Biochemist: The target is a DUF2493 domain-containing protein from Brachyspira.

Target sequence: MKIMKYLIAGSRDFNNYNLLLQVLSQYKKPDIIIEGGARGADLLGKRFAKDNNIECQEYKANWEKFGKSAGYRRNAEMVNQLNYNDIAFIFWDGKSKGTKHTIDLCNKKNIKTIITYF

Starting nanobody sequence: EVQLVESGGGLVQPGGSLRLSCAASGFHIWIYALAWYRQAPGKGRELVAGILNSGSTKYADSVKGRFTISRDNAKNTLYLQMNSLRPEDTAVYYCAAKLGGSGFRASEMQYWGQGTLVTVSS

Structure prediction before any mutation:
């Protein structure tokens, strides 16, 4: 049995938990949730993992060590954990550059990527 | 394409037991809060028991200690174990499902089964 991971990422202003549930309701239960430790989509991903008793792997940006590049480094670290069997669920305002970066990384790696605009 | 199908109802004597099943198809129950409701003749539909995604449960006072709700996400099935049945438990029993939340309001349920009749009589 293969381990299935869902990346939950997106804009920091995303706060619609019901929409997150609606999107994920069409997919099987994952073994692991990966999220980036920021507010918005990441926080809802962490809550989702708790509400469904799913292991959550949180990747916080190290702003002290890496400054302005910390978010981008953290995004790369998270996407590096994903393989062909995994899915990225992105909740994007269409504007956030950090979210765009995560999308671009997933696309480059051919990770199945579900984008929900809000 | 989404269906909830109850089974396990029937005629039973007071003090007896029944196990109800609710098989789900067209969706994965793991992300849903699930509940059993019942409706007796001439009465409104009432919550019997609910179970959240987390496994947390709620029971109507009239069934506490006698009924046990459970779920099996792998089999995509909800259960109700009914023990020490009484004539007042006679009703059509419905399973229901909703995404998320912490409550079991009937108005929030997105999917309903067709019901299974439980008759408790001498």
């Amino acid at each position: 049995m293969k381990i299935m991971k869902y990346l939950i990422a997106g804009s920091r202003d995303f706060n619609n938990y019901n929409l997150l549930l609606q999107v994920l309701s069409q997919y099987k239960k994952p073994d692991i949730i990966i999220e980036g430790g920021a507010r918005g989509a990441d926080l809802l991903g962490k809550r989702f993992a708790k509400d469904n008793n799913i292991e959550c792997q949180e990747y916080k940006a190290n702003w002290e060590k890496f400054g302005k590049s910390a978010g981008y480094r953290r995004n790369a670290e998270m996407v590096n954990q994903l393989n062909y069997n995994d899915i990225a669920f992105i909740f994007w305002d269409g504007k956030s550059k950090g979210t765009k970066h995560t999308i671009d990384l997933c696309n480059k790696k051919n990770i199945k990527t579900i984008i929900t605009y809000f | 394409e989404v269906q909830l199908v109850e089974s396990g109802g029937g005629l039973v004597q007071p003090g007896g037991s029944l196990r109800l099943s609710c098989a789900a198809s067209g969706f994965h129950i793991w992300i849903y809060a699930l509940a059993w409701y019942r409706q007796a003749p001439g009465k409104g539909r009432e919550l019997v028991a609910g179970i959240l995604n987390s496994g947390s449960t709620k029971y109507a006072d009239s069934v506490k200690g006698r009924f046990t709700i459970s779920r099996d996400n792998a089999k995509n099935t909800l259960y109700l174990q009914m023990n020490s049945l009484r004539p007042e438990d006679t009703a059509v029993y419905y399973c229901a499902a909703k995404l998320g939340g912490s409550g079991f309001r009937a108005s929030e349920m997105q999917y309903w089964g067709q019901g299974t009749l439980v008759t408790v009589s001498s």

Every structure and outcome here is computed, and none comes from a measurement.

The first candidate carries Asn53→Gly in the binder's CDR2, numbering sequentially along each chain. How does it fare?

Structural biologist: It is predicted to stabilize the complex. Binder Asn53 rests against target Asn52 and hydrogen-bonds to it, whereas glycine only grazes target Asp51 and Asn52. Binder Arg71, in the framework, also ends up near the similarly charged target Lys29. These contacts don't explain the gain, but glycine may relieve crowding or backbone strain. Gly53 enters the working design.

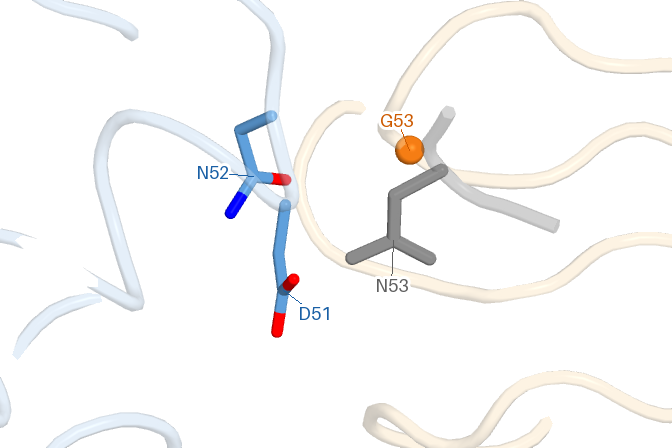
Binder edit Asn53→Gly, with the old side chain in gray, the new residue in orange and target Asp51 and Asn52 in blue. In every panel, a dashed line is a polar contact in that particular model; some don't hold up in repeat predictions, and the text doesn't count them.

Biochemist: What does Gly100→Ile do in CDR3?

Structural biologist: That edit is predicted to destabilize the complex severely. Binder Gly100 just brushes target Leu21, and with isoleucine the nanobody has no reliable placement. A branched side chain may not fit, or the loop may need glycine's flexibility. Gly100 stays.

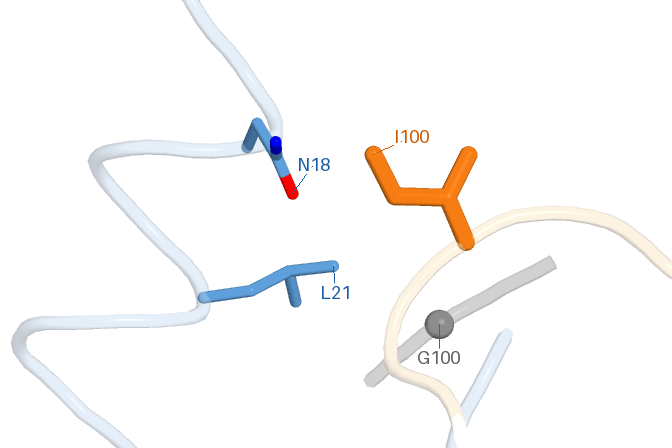
Binder edit Gly100→Ile, with target Asn18 and Leu21.

Biochemist: And Gly53→Leu in CDR2?

Structural biologist: A large destabilization is predicted. The light contact of binder Gly53 with target Asp51 and Asn52 gives way to an arrangement too uncertain to interpret. Leucine is probably too bulky beside this polar end of a target helix, and the working design keeps glycine.

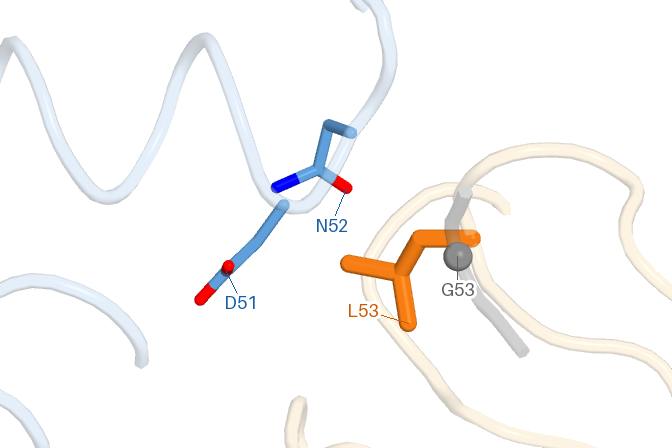
Binder edit Gly53→Leu beside target Asp51 and Asn52.

Biochemist: How about His28→Ser in CDR1?

Structural biologist: Serine is predicted to destabilize the complex. Binder His28 lies against target Gln26 and Tyr27, where a helix runs into a loop. Serine trades that packing for hydrogen bonds to the backbone of target Ser25, through both its own backbone and its side chain. These apparently don't make up for the ring's broad surface, so His28 remains.

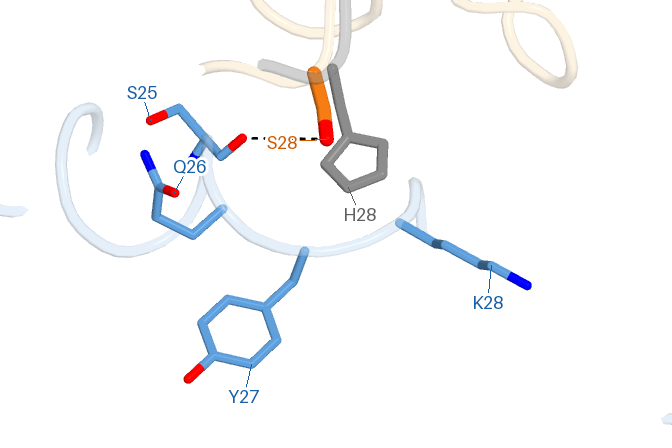
Binder edit His28→Ser, with target Ser25, Gln26, Tyr27 and Lys28.

Biochemist: What happens with Tyr32→Arg, also in CDR1?

Structural biologist: The complex is predicted to be strongly destabilized. Binder Tyr32 only skims target Ser25, yet with arginine no dependable binding arrangement emerges. So faint a contact doesn't explain the loss. The ring might support the binder's own loops, or a charge might be unwelcome here. The edit is dropped.

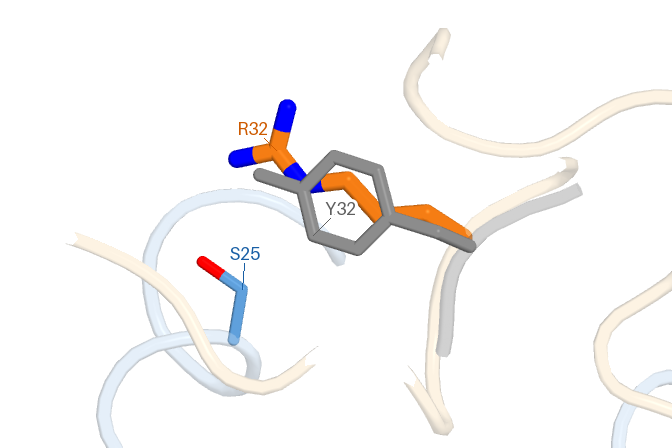
Binder edit Tyr32→Arg near target Ser25.

Biochemist: Where does Gly53→Thr leave the binder?

Structural biologist: It is predicted to destabilize the complex, so glycine stays. Threonine replaces a glancing contact with a hydrogen bond to the backbone of target Asp51, and binder Arg71 is no longer close to target Lys29. Both changes look helpful in isolation, which suggests that accommodating a branched residue costs more than they return.

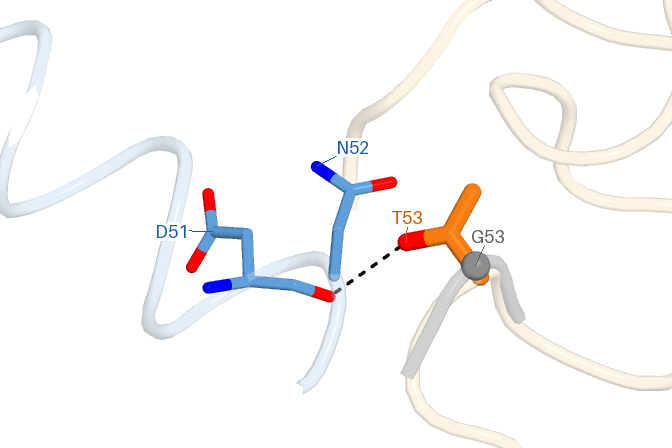
Binder edit Gly53→Thr, with target Asp51 and Asn52.

Biochemist: What is the effect of Leu99→Thr in CDR3?

Structural biologist: This candidate is predicted to destabilize the complex greatly. Binder Leu99 sits against Leu21 and Gln22 on a target helix, while the threonine version cannot be placed with confidence. Being shorter and more polar, threonine presumably covers the target's leucine less well. Leu99 is retained.

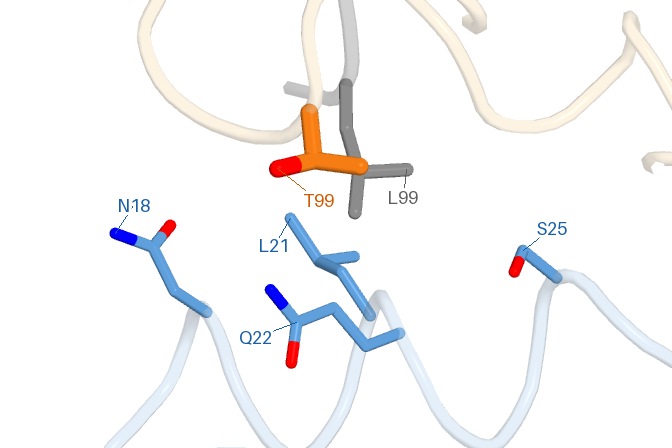
Binder edit Leu99→Thr, with target Asn18, Leu21, Gln22 and Ser25.

Biochemist: Back in CDR1, what about Tyr32→His?

Structural biologist: Histidine is predicted to destabilize the complex. Like tyrosine, it makes only marginal contact with target Ser25, although binder His28 gains a backbone hydrogen bond to that residue. The contacts leave the loss unexplained, but a smaller, more polar ring may suit the position less well. The working design is unchanged.

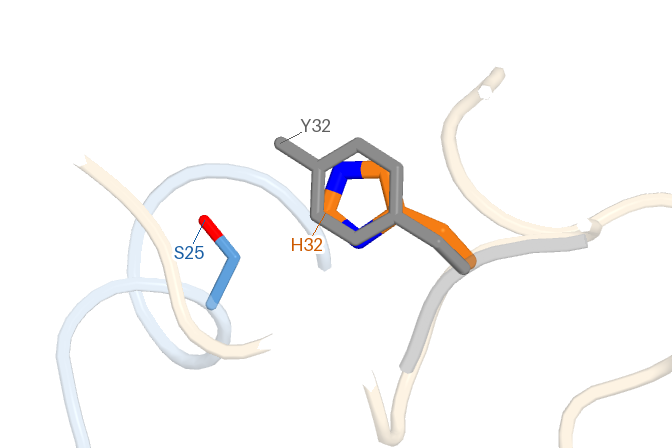
Binder edit Tyr32→His beside target Ser25.

Biochemist: And His28→Thr in the same loop?

Structural biologist: The prediction is again a destabilized complex. Threonine hydrogen-bonds to the backbone of target Ser25 but gives up histidine's packing against target Gln26 and Tyr27. As with serine, a small hydroxyl side chain seems a poor exchange for the ring, and the binder keeps His28.

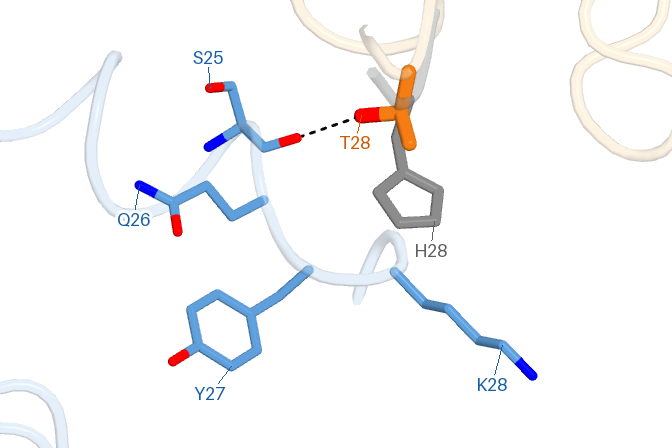
Binder edit His28→Thr, with target Ser25, Gln26, Tyr27 and Lys28.

Biochemist: How does Ser54→Phe in CDR2 turn out?

Structural biologist: It is predicted to destabilize the complex sharply. Binder Ser54 makes a backbone-to-backbone hydrogen bond with target Asp51, and with phenylalanine there is no trustworthy model of the interface. Such a bond brings the chains close together, which may leave too little room for a large ring. Serine stays.

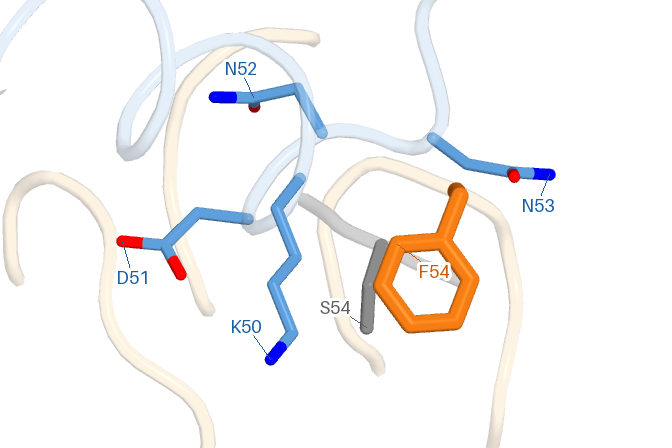
Binder edit Ser54→Phe, with target Lys50, Asp51, Asn52 and Asn53.

Biochemist: What does Gly53→Arg do next door?

Structural biologist: Arginine is predicted to destabilize the complex heavily and is not kept. Binder Gly53 lies just within reach of target Asp51, so a salt bridge might seem possible, but this candidate has no convincing docked position. A nearby opposite charge probably cannot help if the side chain doesn't fit.

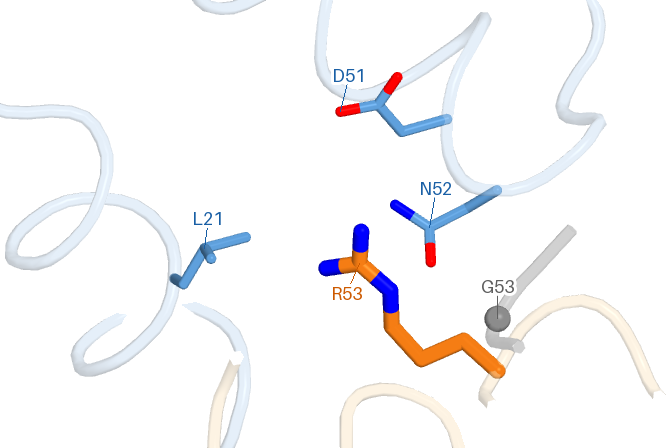
Binder edit Gly53→Arg, with target Leu21, Asp51 and Asn52.

Biochemist: What comes of Leu99→Tyr in CDR3?

Structural biologist: Strong destabilization is predicted here too. Leucine's fit against target Leu21 and Gln22 is replaced by an interface too uncertain to describe. With both the smaller threonine and the larger tyrosine faring badly, this spot seems to prefer a medium-sized, nonpolar side chain. Binder Leu99 remains.

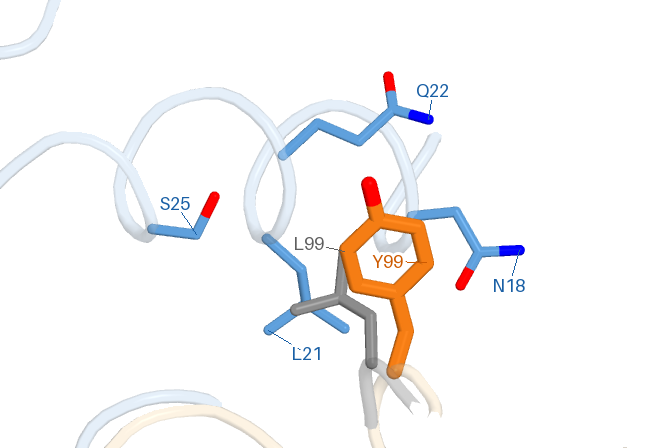
Binder edit Leu99→Tyr, with target Asn18, Leu21, Gln22 and Ser25.

Biochemist: How about Trp30→Tyr in CDR1?

Structural biologist: Tyrosine is predicted to stabilize the complex. Binder Trp30 hydrogen-bonds to the backbone of target Tyr27 and contacts target Lys28, Lys29, Pro30, Phe48, Asn52 and Ile54. Tyrosine keeps only the packing with target Lys28, Lys29, Phe48 and Asn52. Elsewhere, binder His28 loses contact with target Gln26, and binder Arg71 is no longer near target Lys29.

Lost contacts don't account for a gain, though the smaller ring may sit more comfortably, and reduced charge repulsion could contribute. Tyr30 joins Gly53 in the working design.

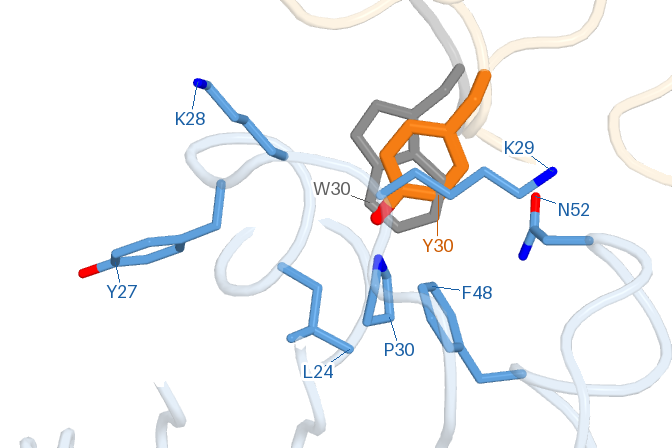
Binder edit Trp30→Tyr, with target Leu24, Tyr27, Lys28, Lys29, Pro30, Phe48 and Asn52.

Biochemist: And Tyr32→Phe in that loop?

Structural biologist: This edit is also predicted to stabilize the complex. Where tyrosine hardly reaches target Ser25, phenylalanine settles against it. The backbone of binder Gly26 gains a hydrogen bond to target Gln26, while binder His28 recovers its packing on that residue and forms a backbone hydrogen bond with target Ser25. Removing the hydroxyl may let the whole loop seat more closely. Phe32 is carried forward.

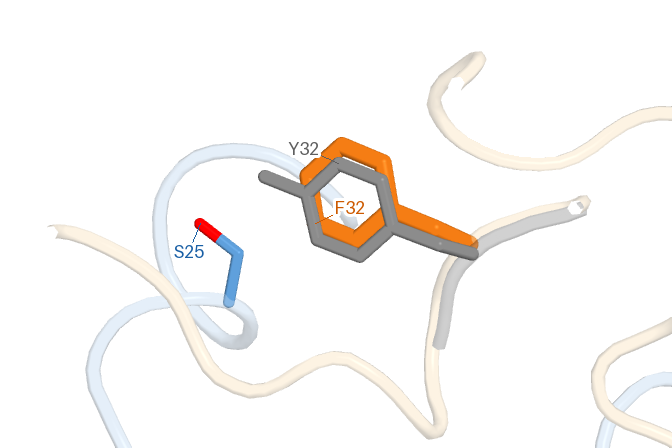
Binder edit Tyr32→Phe beside target Ser25.

Biochemist: With Phe32 in the binder, what does Tyr30→Trp do?

Structural biologist: It is predicted to destabilize the complex by a wide margin. Tryptophan retains tyrosine's partners, restores the hydrogen bond to the backbone of target Tyr27, and reaches target Pro30 and Ile54 again. The contacts therefore don't explain the result. Perhaps the larger ring interferes with the way CDR1 now sits. The binder keeps Tyr30.

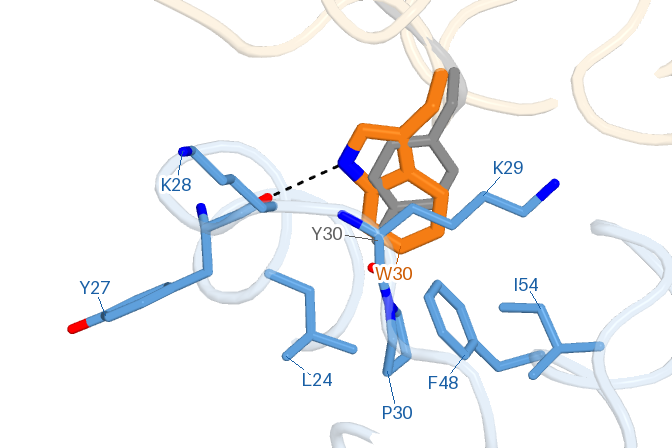
Binder edit Tyr30→Trp, with target Leu24, Tyr27, Lys28, Lys29, Pro30, Phe48 and Ile54.

Biochemist: What is the outcome for Gly53→Glu in CDR2?

Structural biologist: Glutamate is predicted to destabilize the complex severely. Like glycine, it scarcely meets target Asp51 and Asn52, so it adds bulk and a negative charge near an aspartate without gaining a partner. Binder Arg71, which is back near target Lys29 in the working design, moves away, but that doesn't rescue the candidate. Glycine stays.

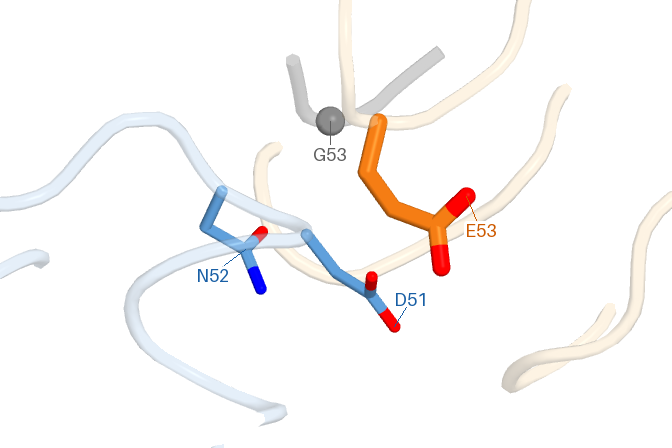
Binder edit Gly53→Glu near target Asp51 and Asn52.

Biochemist: How does the neighbouring edit Ser54→Leu fare?

Structural biologist: The complex is predicted to be greatly destabilized. Leucine leans on target Asn52 and Asn53, but the backbone hydrogen bond to target Asp51 disappears. Nonpolar contact with polar residues seems poor compensation, even with binder Arg71 farther from target Lys29. The edit is set aside.

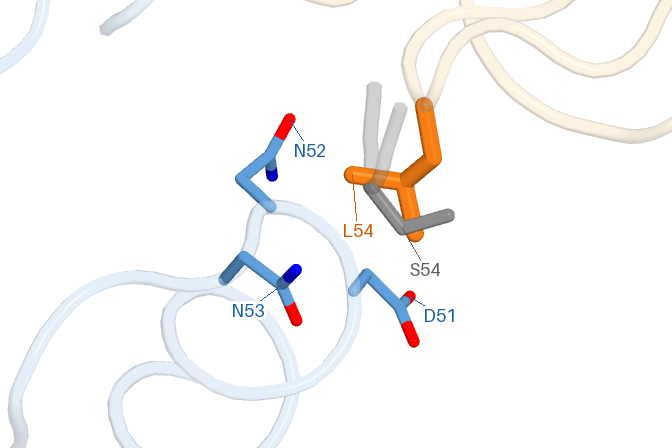
Binder edit Ser54→Leu, with target Asp51, Asn52 and Asn53.

Biochemist: And Ser54→Thr?

Structural biologist: Predicted stability is essentially unchanged. Threonine preserves the backbone hydrogen bond with target Asp51 and adds some packing against it. A small hydroxyl side chain appears to be tolerated, but the extra methyl group brings no clear benefit, so the working design retains Ser54.

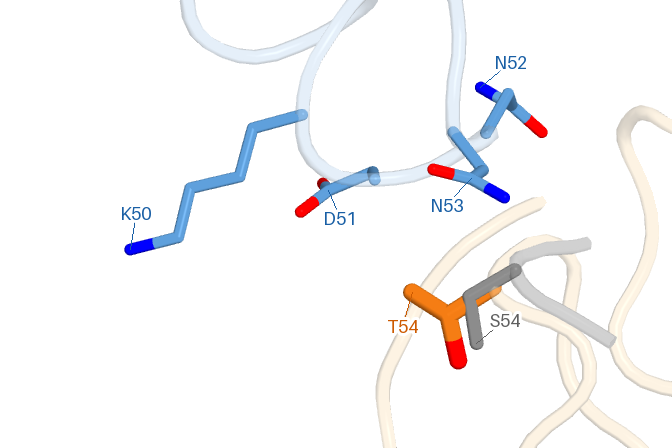
Binder edit Ser54→Thr, with target Lys50, Asp51, Asn52 and Asn53.

Biochemist: What happens with Gly53→Lys?

Structural biologist: Lysine is predicted to destabilize the complex strongly. It touches target Asp51 and Asn52 as lightly as glycine does, and the losses appear in CDR1. Binder Gly26 loses its hydrogen bond to target Gln26, binder Tyr30 its contact with target Lys28, and binder Ile31 its contact with target Leu24. A long side chain here may shift the whole nanobody. Gly53 is kept.

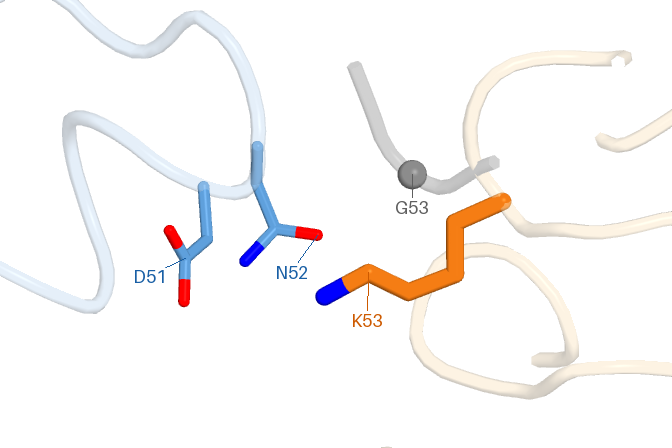
Binder edit Gly53→Lys beside target Asp51 and Asn52.

Biochemist: Which design comes out best overall?

Structural biologist: The one carrying Trp30→Tyr/Tyr32→Phe/Asn53→Gly. Together these edits are predicted to stabilize the complex greatly relative to the start, although confidence in the modelled interface is only moderate.

Its sequence is: EVQLVESGGGLVQPGGSLRLSCAASGFHIYIFALAWYRQAPGKGRELVAGILGSGSTKYADSVKGRFTISRDNAKNTLYLQMNSLRPEDTAVYYCAAKLGGSGFRASEMQYWGQGTLVTVSS

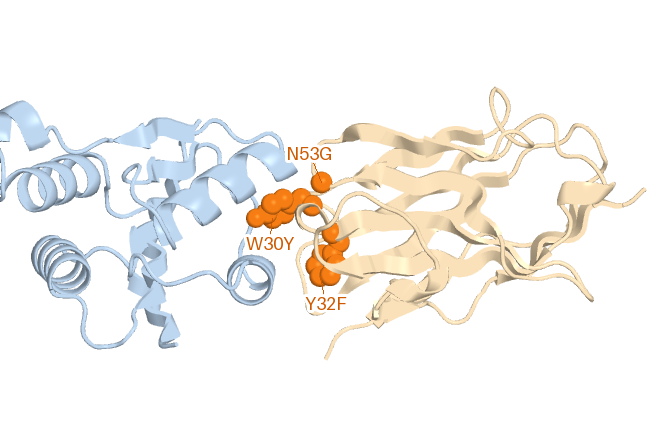
The whole final complex, with the target in pale blue, the binder in pale orange and the side chains that differ from the start as orange spheres.

Biochemist: So what does this target want from a binder?

Structural biologist: The predictions favor an interface carried mainly by CDR1. Binder Ile31 supplies a nonpolar side chain against target Leu21, Leu24, Ser25 and Phe48, though no candidate tests an alternative. Around it, the binder does best with histidine rather than a small hydroxyl residue at 28, tyrosine rather than tryptophan at 30, and phenylalanine rather than a more polar or charged residue at 32. The backbones of binder Gly26 and His28 add hydrogen bonds to target Gln26 and Ser25, respectively.

In CDR2, they favor compact residues: glycine at 53, and serine or threonine at 54, preserving the backbone bond to target Asp51. In CDR3, they favor leucine at 99, against target Leu21 and Gln22, and glycine over isoleucine at 100.

They argue against long or branched side chains at binder position 53, whatever the charge, large hydrophobic ones at 54, and threonine or tyrosine at 99. An added hydrogen bond or a wider contact often accompanies lower predicted stability here, so the size and fit of a side chain appear to be the better guide.